Engineer: The target is a DNA-binding MarR family transcriptional regulator from the Terrabacteria group: MAADSEVPAAGADAPAALDPVIHAPARLRIMASLAGLADGDTIKFPRLQKVLGMTGGNLITHIRKLEGAGYVRSEKAGRTTTLSLTDSGRAAFHAYRQSLRDLLGSD

The starting nanobody, numbered sequentially, is: QVQLVESGGGMVQPGGSLRLSCAASGFTSDDSLESWVRRAPGKGPEWVSYILEEYGLIDYADSVKGRFTISRDNAKNTLYLQMNSLKPEDTALYYCARIDLGPSSPVPVIWGQGTQVTVSS

Predicted complex (target, then binder):
Amino acid sequence: MAADSEVPAAGADAPAALDPVIHAPARLRIMASLAGLADGDTIKFPRLQKVLGMTGGNLITHIRKLEGAGYVRSEKAGRTTTLSLTDSGRAAFHAYRQSLRDLLGSD
Amino acid sequence: QVQLVESGGGMVQPGGSLRLSCAASGFTSDDSLESWVRRAPGKGPEWVSYILEEYGLIDYADSVKGRFTISRDNAKNTLYLQMNSLKPEDTALYYCARIDLGPSSPVPVIWGQGTQVTVSS
């Protein structure tokens, strides 16, 4: 057994790539904002837009990508859309943060 | 291209404080994650903290929570690590690192040269 096969700069078995759906400026910011909500809580689209300082079109585009990955749930209630992380999205964001730590160095 | 230069390291007694700086030069983007990583003698790299302040992302390693504070001065393009209640186990070469947000594969990491912190009686 070659114990010296560990990668010198980071954990030997850490993923080389970060989740590309999350590792993008707008989508990372959306994920972080939604992850900050308490379990079971949602946020209305206009409020999230104000918090993030995004145009509505930019936010819609990125929400659709996150929904396509299964990370974000949007629900319509009349004229209002509410947003939250799915269980898969919360797990993926946790894994993404761990992947960042592994990329930078872990013991 | 971006260059990172750390400063502020030195020798300090246990219980003391130091503030590390990491000045970035060259073209930089606000869409980068900045981090402190340390390497103690005879050990591999240990992630300390990262910040994406505009995105509300700040995390710390458990070993430094409550003692270290990462921050950024956008006007000076400078990353800081305030280290309080220092312990001998914090002795290490401290590097700043920068990860650009984007579709690049593999994900590029830019490293500084490091600044030495020594905590000893």

Analyst: Every structure and outcome here is a computational prediction, and none comes from an assay.

Engineer: Do Leu52Tyr and Ile99Val together reduce the binder's affinity for the target?

Analyst: Yes, predicted affinity decreases sharply. The binder's Leu52 in CDR2 grazes target Leu28, and its Ile99 in CDR3 rests on target Leu104. The mutant cannot be placed reliably, so contacts don't explain the loss. The starting design remains the running best.

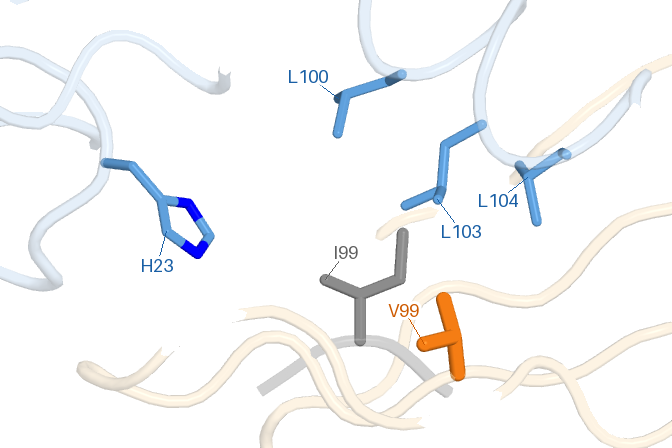
Binder Ile99Val, with the old side chain gray, the new one orange, and target His23, Leu100, Leu103 and Leu104 blue. In every panel, a dashed line is a polar contact in that particular model; the description keeps to bonds found in a majority of the models.

Engineer: How does Tyr50Gln with Val109Tyr fare against the running best?

Analyst: It is predicted to fare far worse. The binder's Tyr50 hydrogen-bonds to target Arg97 and lies against target Leu100, while its Val109 meets target Leu103. No dependable arrangement emerges afterward. Removing one ring may uncover a leucine, and adding the other may cause crowding.

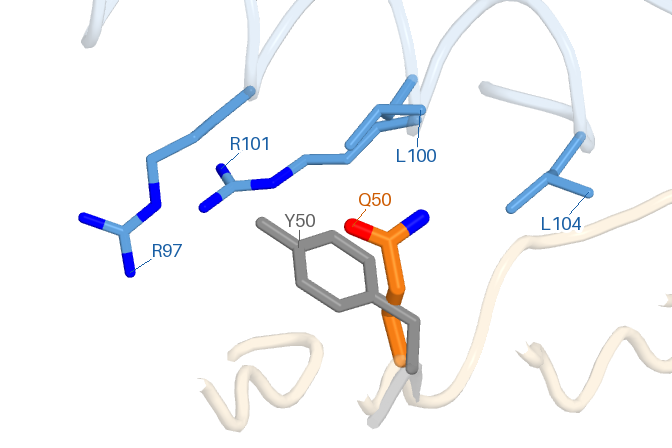
Binder Tyr50Gln, overlaid on the earlier pose, near target Arg97 and Leu100.

Engineer: What happens when the binder carries Leu57Thr and Ile99Leu?

Analyst: Predicted binding deteriorates greatly. The binder's Leu57 covers target Leu28 and Phe93, a greasy patch that a shorter, polar threonine may suit poorly. Ile99Leu also moves a side-chain branch beside target Leu104. With the mutant's placement uncertain, neither can be singled out.

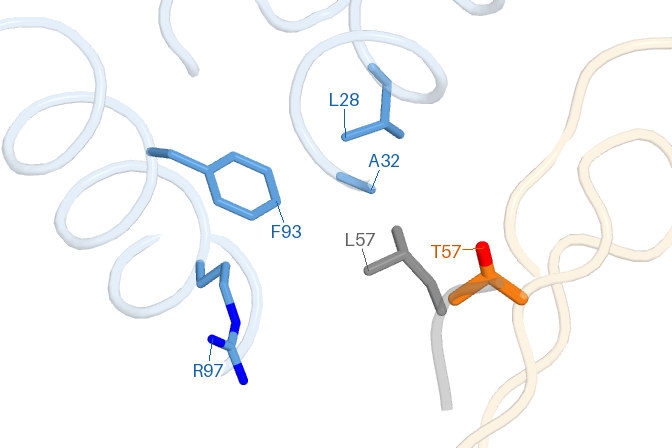
Binder Leu57Thr beside target Leu28, Ala32, Phe93 and Arg97.

Engineer: Does the mutant with Leu33Asp, Ser35Gly, Tyr55Phe and Leu57Gly bind less well?

Analyst: Yes, far less well in the prediction, with no trustworthy docking. Originally, binder Leu33 and Ser35 touch target Leu100 and Leu104 respectively, binder Tyr55 spans target Pro25, Leu28 and Arg29, and binder Leu57 reaches target Phe93. Trading leucines for a charge and a glycine plausibly strips away hydrophobic cover.

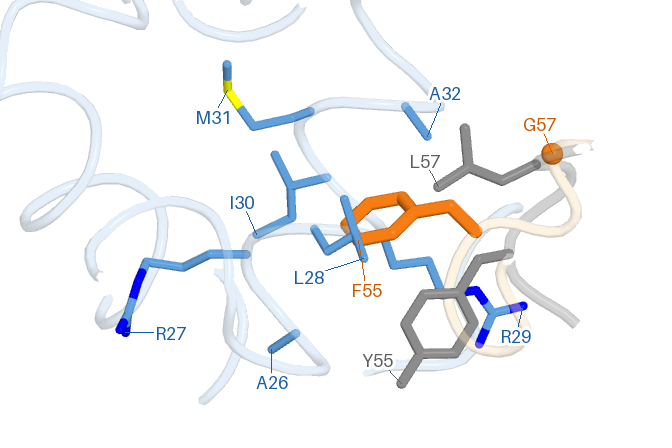
Binder Tyr55Phe and Leu57Gly, overlaid on the earlier pose, near target Leu28, Arg29 and Ala32.

Engineer: Pick the word for binding with Ser35Asp and Ile99Leu: stronger or weaker?

Analyst: Weaker, by a large computed margin. Both original residues contact target Leu104, and their replacements' contacts can't be assigned. Burying aspartate's charge against leucine would be costly, though Ile99Leu may contribute too.

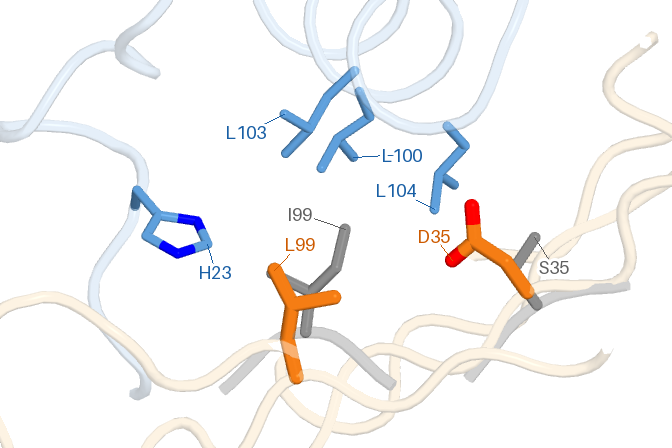
Binder Ile99Leu and Ser35Asp, overlaid on the earlier pose, near target Leu100, Leu103 and Leu104.

Engineer: Is Asp59Tyr with Ile99Leu an upgrade?

Analyst: No, it's a large predicted downgrade, without a credible bound arrangement. The binder's Asp59 forms salt bridges with target Arg97 and Arg101, which neutral tyrosine cannot preserve. That is a plausible cost, but Ile99Leu again confounds it.

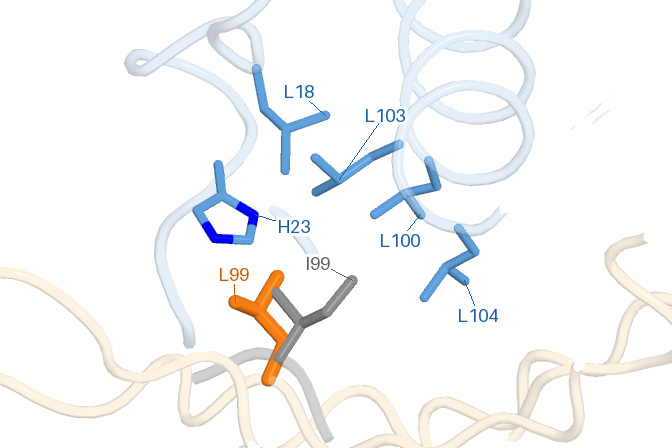
Binder Ile99Leu, overlaid on the earlier pose, near target His23, Leu103 and Leu104.

Engineer: Do Leu52Tyr, Glu53Asp, Asp100Gly and Pro108Glu reduce affinity?

Analyst: No, predicted affinity increases, and all four carry forward into the new running best. The binder's Tyr52 lies against target Leu28 and Arg29, and its Asp53 forms a salt bridge with that arginine, where the longer glutamate had no lasting contact. Binder Gly100 keeps the hydrogen bond to target His23, which uses the binder's backbone and needs no side chain. Binder position 108 stays off the interface.

Meanwhile, binder Tyr55 loses target Pro25 and Leu28, and binder Leu101 also loses that leucine. Engaging the arginine may outweigh those losses, but no mutation is isolated.

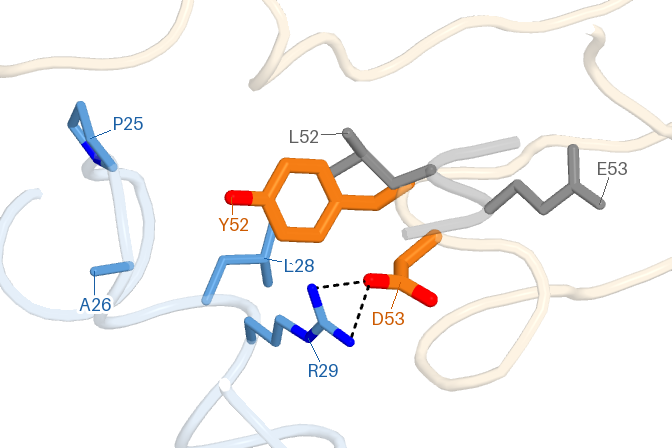
Binder Leu52Tyr and Glu53Asp beside target Pro25, Leu28 and Arg29.

Engineer: How does Tyr52Ile with Gly102Thr compare with that running best?

Analyst: It is predicted to fare worse. Binder Ile52 keeps target Leu28 but loses target Arg29. The backbone hydrogen bond between binder Gly102 and target His23 also disappears, perhaps because threonine restricts the loop's shape. Binder Ile99 gains target Leu103, apparently without compensating.

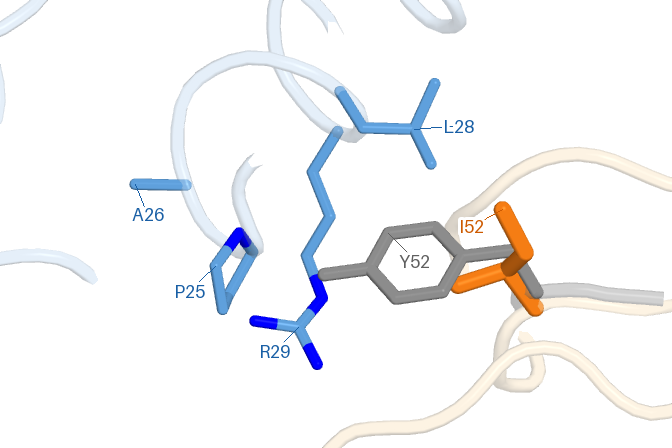
Binder Tyr52Ile beside target Leu28 and Arg29.

Engineer: What happens with Asp31Trp and Tyr52Arg?

Analyst: Modelled binding deteriorates severely, leaving the binder's placement unresolved. Binder Asp31 only brushes target Pro25 and Ala26, where tryptophan may not fit. Arginine at binder position 52 would bring positive charge beside target Arg29, so repulsion is another possibility.

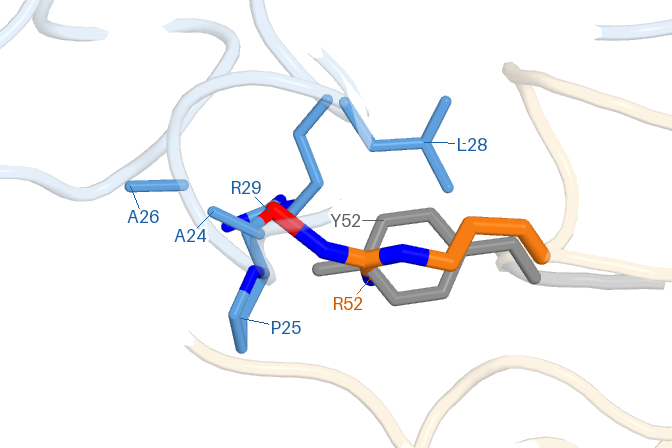
Binder Tyr52Arg near target Pro25, Leu28 and Arg29.

Engineer: Does Ser35Met with Ile99Leu bind less well than the running best?

Analyst: Yes, it is expected to bind less well. Binder Met35 still touches target Leu104, but binder Leu99 leaves that residue for target His23 and Leu103. Leucine and isoleucine are the same size, so the shift suggests that branching matters here, though methionine's added bulk could also be responsible.

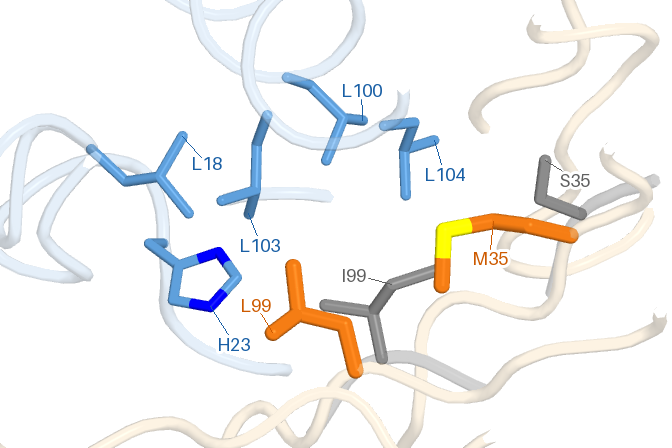
Binder Ile99Leu and Ser35Met among target His23, Leu103 and Leu104.

Engineer: Stronger or weaker with Asp53Tyr, Ile99Met, Gly102Ser and Ser105Leu?

Analyst: Weaker, as computed, and the binder shifts. Its Tyr53 loses the salt bridge to target Arg29, although its Glu54 takes one up. Binder Met99 reaches target Leu103 as well as Leu104, while binder Leu105 finds no stable partner. Binder positions 100 and 102 both lose their backbone hydrogen bonds to target His23, which may be part of the cost.

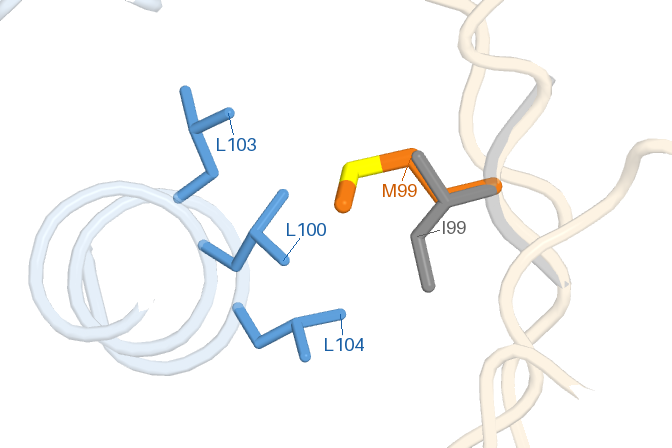
Binder Ile99Met near target Leu100, Leu103 and Leu104, with the old binder overlaid on the new pose.

Engineer: Is Leu33Trp with Ser35Trp an upgrade?

Analyst: No, it's a steep predicted downgrade. Binder Trp33 keeps target Leu100 and adds target Leu28 and Tyr96, hydrogen-bonding to the latter. Binder Trp35 spreads from target Leu104 onto Leu100 and Arg101. However, binder Trp47 loses target Leu104, binder Tyr50 loses target Leu100, and binder Gly102 loses its bond to target His23. The big rings seem to gain contacts by displacing their neighbors.

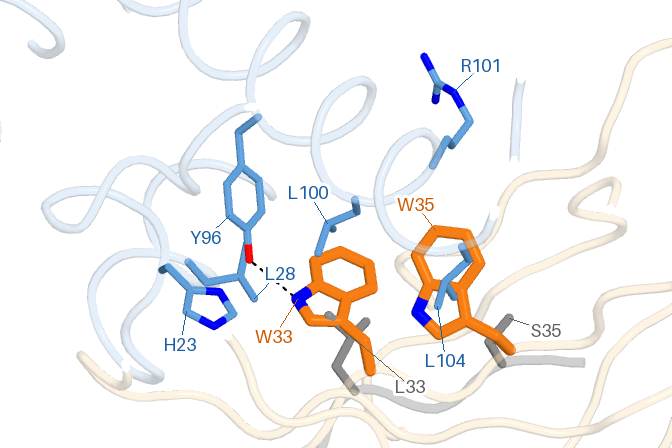
Binder Leu33Trp and Ser35Trp with target Leu28, Tyr96, Leu100 and Leu104.

Engineer: Do Gly56Ile and Val109Ile reduce affinity?

Analyst: No, modelled affinity increases, and both join the running best. Binder Gly56 hardly reaches target Ala32, whereas isoleucine settles against target Ala32 and Arg29. Binder Ile109 keeps valine's contact with target Leu103 and offers an extra carbon. Either or both may help by burying a little more nonpolar surface.

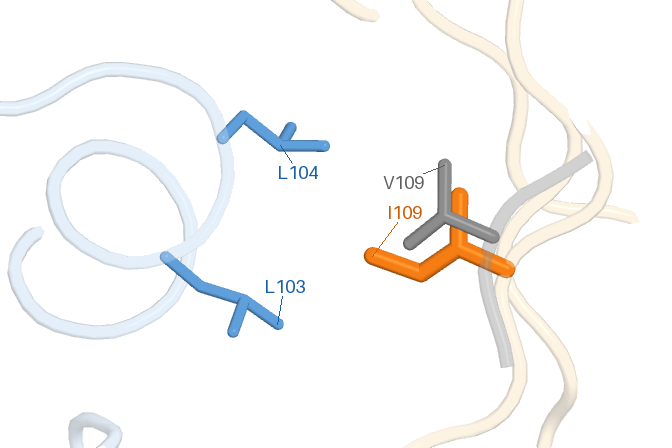
Binder Val109Ile beside target Leu103 and Leu104.

Engineer: How does Asp30Gly with Ile99Val fare?

Analyst: About equally in the prediction, so neither is kept. Binder position 30 has no persistent contact before or after. Binder Val99 holds target Leu104 as isoleucine does, and binder Leu101 regains target Leu28. Valine shares isoleucine's branch next to the backbone, which may explain why it is tolerated in this setting, despite the earlier loss alongside Leu52Tyr.

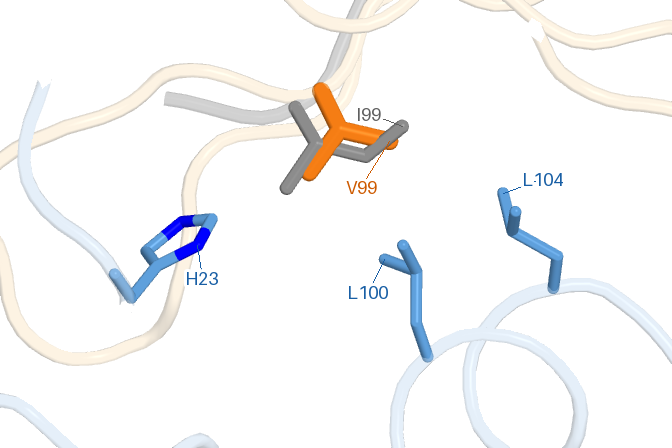
Binder Ile99Val near target His23, Leu100 and Leu104.

Engineer: What happens with Ser32Tyr and Tyr52Leu?

Analyst: Predicted binding improves, making this the running best. The restored binder Leu52 now contacts both target Leu28 and Arg29, as tyrosine did, so a ring seems unnecessary. Binder Leu101 gains target Leu28, while binder Ser35 eases away from target Leu104. Neither serine nor tyrosine at binder position 32 holds a target contact, and the contacts don't clearly explain the gain.

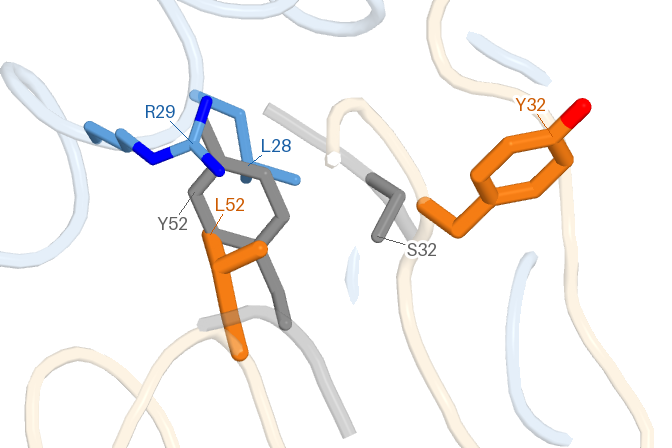
Binder Tyr52Leu and Ser32Tyr, shown with target Leu28 and Arg29.

Engineer: Does the mutant with Ser35Tyr, Tyr50Glu, Ile99Tyr and Ser105Thr bind less well?

Analyst: Yes, far less well, as modelled. Binder Tyr35 presses on target Leu104, and binder Glu50 trades target Leu100 for salt bridges with target Arg97 and Arg101. Binder Tyr99 leaves target Leu104 for Leu18, His23, Leu100 and Leu103, while binder Thr105 loses a faint touch on target Pro15. The binder shifts, pulling its Trp47 off target Leu104 and its Leu57 off target Phe93. The new salt bridges apparently cannot replace that hydrophobic fit.

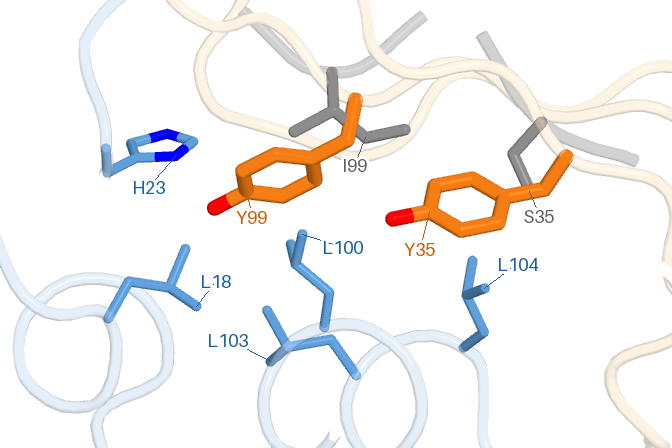
Binder Ile99Tyr and Ser35Tyr among target Leu18, His23, Leu100, Leu103 and Leu104.

Engineer: Stronger or weaker with Asp30Gly, Ile56Asp, Gly100Pro and Gly102Asp?

Analyst: Much weaker, by prediction. The binder moves, and target Arg29 loses its hydrogen bond to binder Asp30, its salt bridges to binder Asp31 and Asp53, and its packing with binder Leu52 and Ile56. Binder Pro100, lacking a backbone amide hydrogen, no longer bonds to target His23, which binder position 102 still only skims. Disruption at either site could explain the drop.

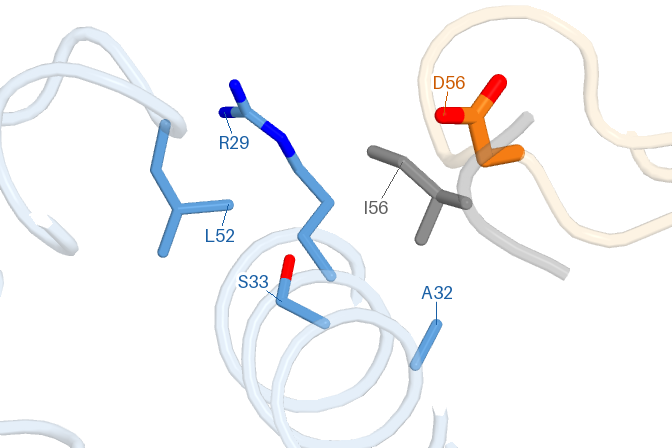
Binder Ile56Asp near target Arg29, Ala32, Ser33 and Leu52.

Engineer: Is Tyr55Ser with Ile56Phe an upgrade?

Analyst: No, it's a sideways move in predicted binding, and the running best stands. Binder Ser55 gives up only a glancing contact with target Val51. Binder Phe56 leaves target Arg29 for the target's Val51 and Leu52, perhaps exchanging one useful patch for another.

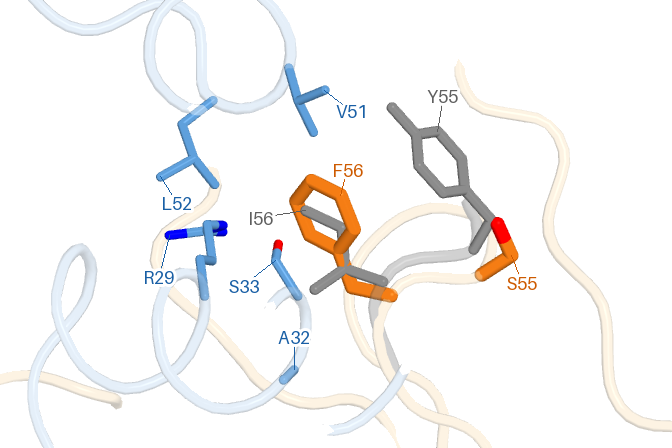
Binder Ile56Phe and Tyr55Ser near target Arg29, Val51 and Leu52.

Engineer: Do Tyr55Gln and Leu101Tyr reduce affinity?

Analyst: Yes, computed affinity decreases. Binder Gln55 loses the light touch on target Val51. Binder Tyr101 keeps target Pro25 and Leu28 and adds target His23 and Ala24, so the contacts offer no clear explanation. Leucine may simply fit this surface better than a flat ring with a polar tip.

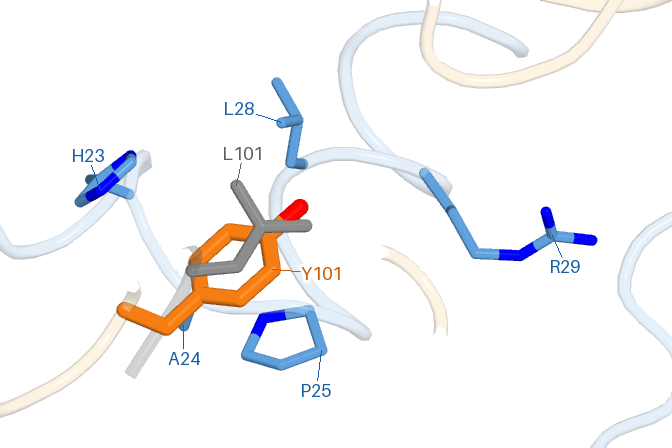
Binder Leu101Tyr beside target His23, Ala24, Pro25 and Leu28.

Engineer: Which design is best overall?

Analyst: The one carrying Ser32Tyr, Glu53Asp, Gly56Ile, Asp100Gly, Pro108Glu and Val109Ile, with position 52 back to leucine. It has a confidently modelled interface and is predicted to bind far better than the start. Its sequence is: QVQLVESGGGMVQPGGSLRLSCAASGFTSDDYLESWVRRAPGKGPEWVSYILDEYILIDYADSVKGRFTISRDNAKNTLYLQMNSLKPEDTALYYCARIGLGPSSPVEIIWGQGTQVTVSS

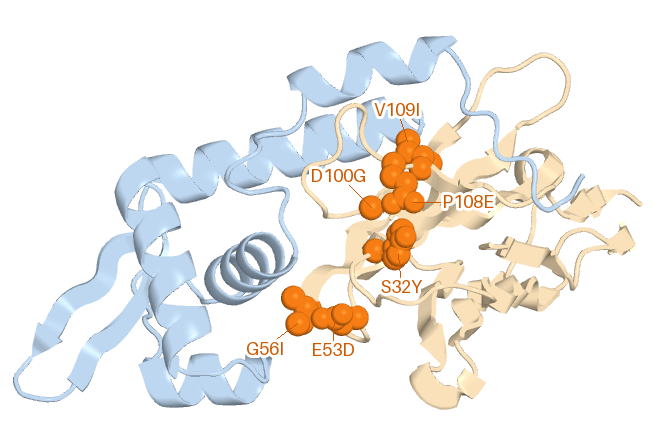
The whole final complex, with the target pale blue, the binder pale orange and side chains that differ from the start as orange spheres.

Engineer: What does this target want from a binder?

Analyst: The predictions favor closely fitted hydrophobic cover for the target helix bearing Leu100, Leu103 and Leu104. The binder supplies it through Leu33, Tyr50, Ile99 and Ile109, plus framework Val37 and Trp47. Isoleucine or, in some settings, valine appears to suit position 99, with a small serine at 35. Binder leucines at 52, 57 and 101 extend that cover over target Pro25, Leu28 and Phe93, and binder position 56 accepts isoleucine or phenylalanine.

They also favor acidic partners for the target's arginines: binder Asp31 and Asp53 for Arg29, and binder Asp59 for Arg97 and Arg101. Binder position 100 should keep its backbone free to bond with target His23.

They disfavor mutants with bulky rings at binder positions 33, 35 or 99, charges on the leucine patch, positive charge beside target Arg29, or proline at binder position 100. Because the mutations come in groups, each preference remains an inference.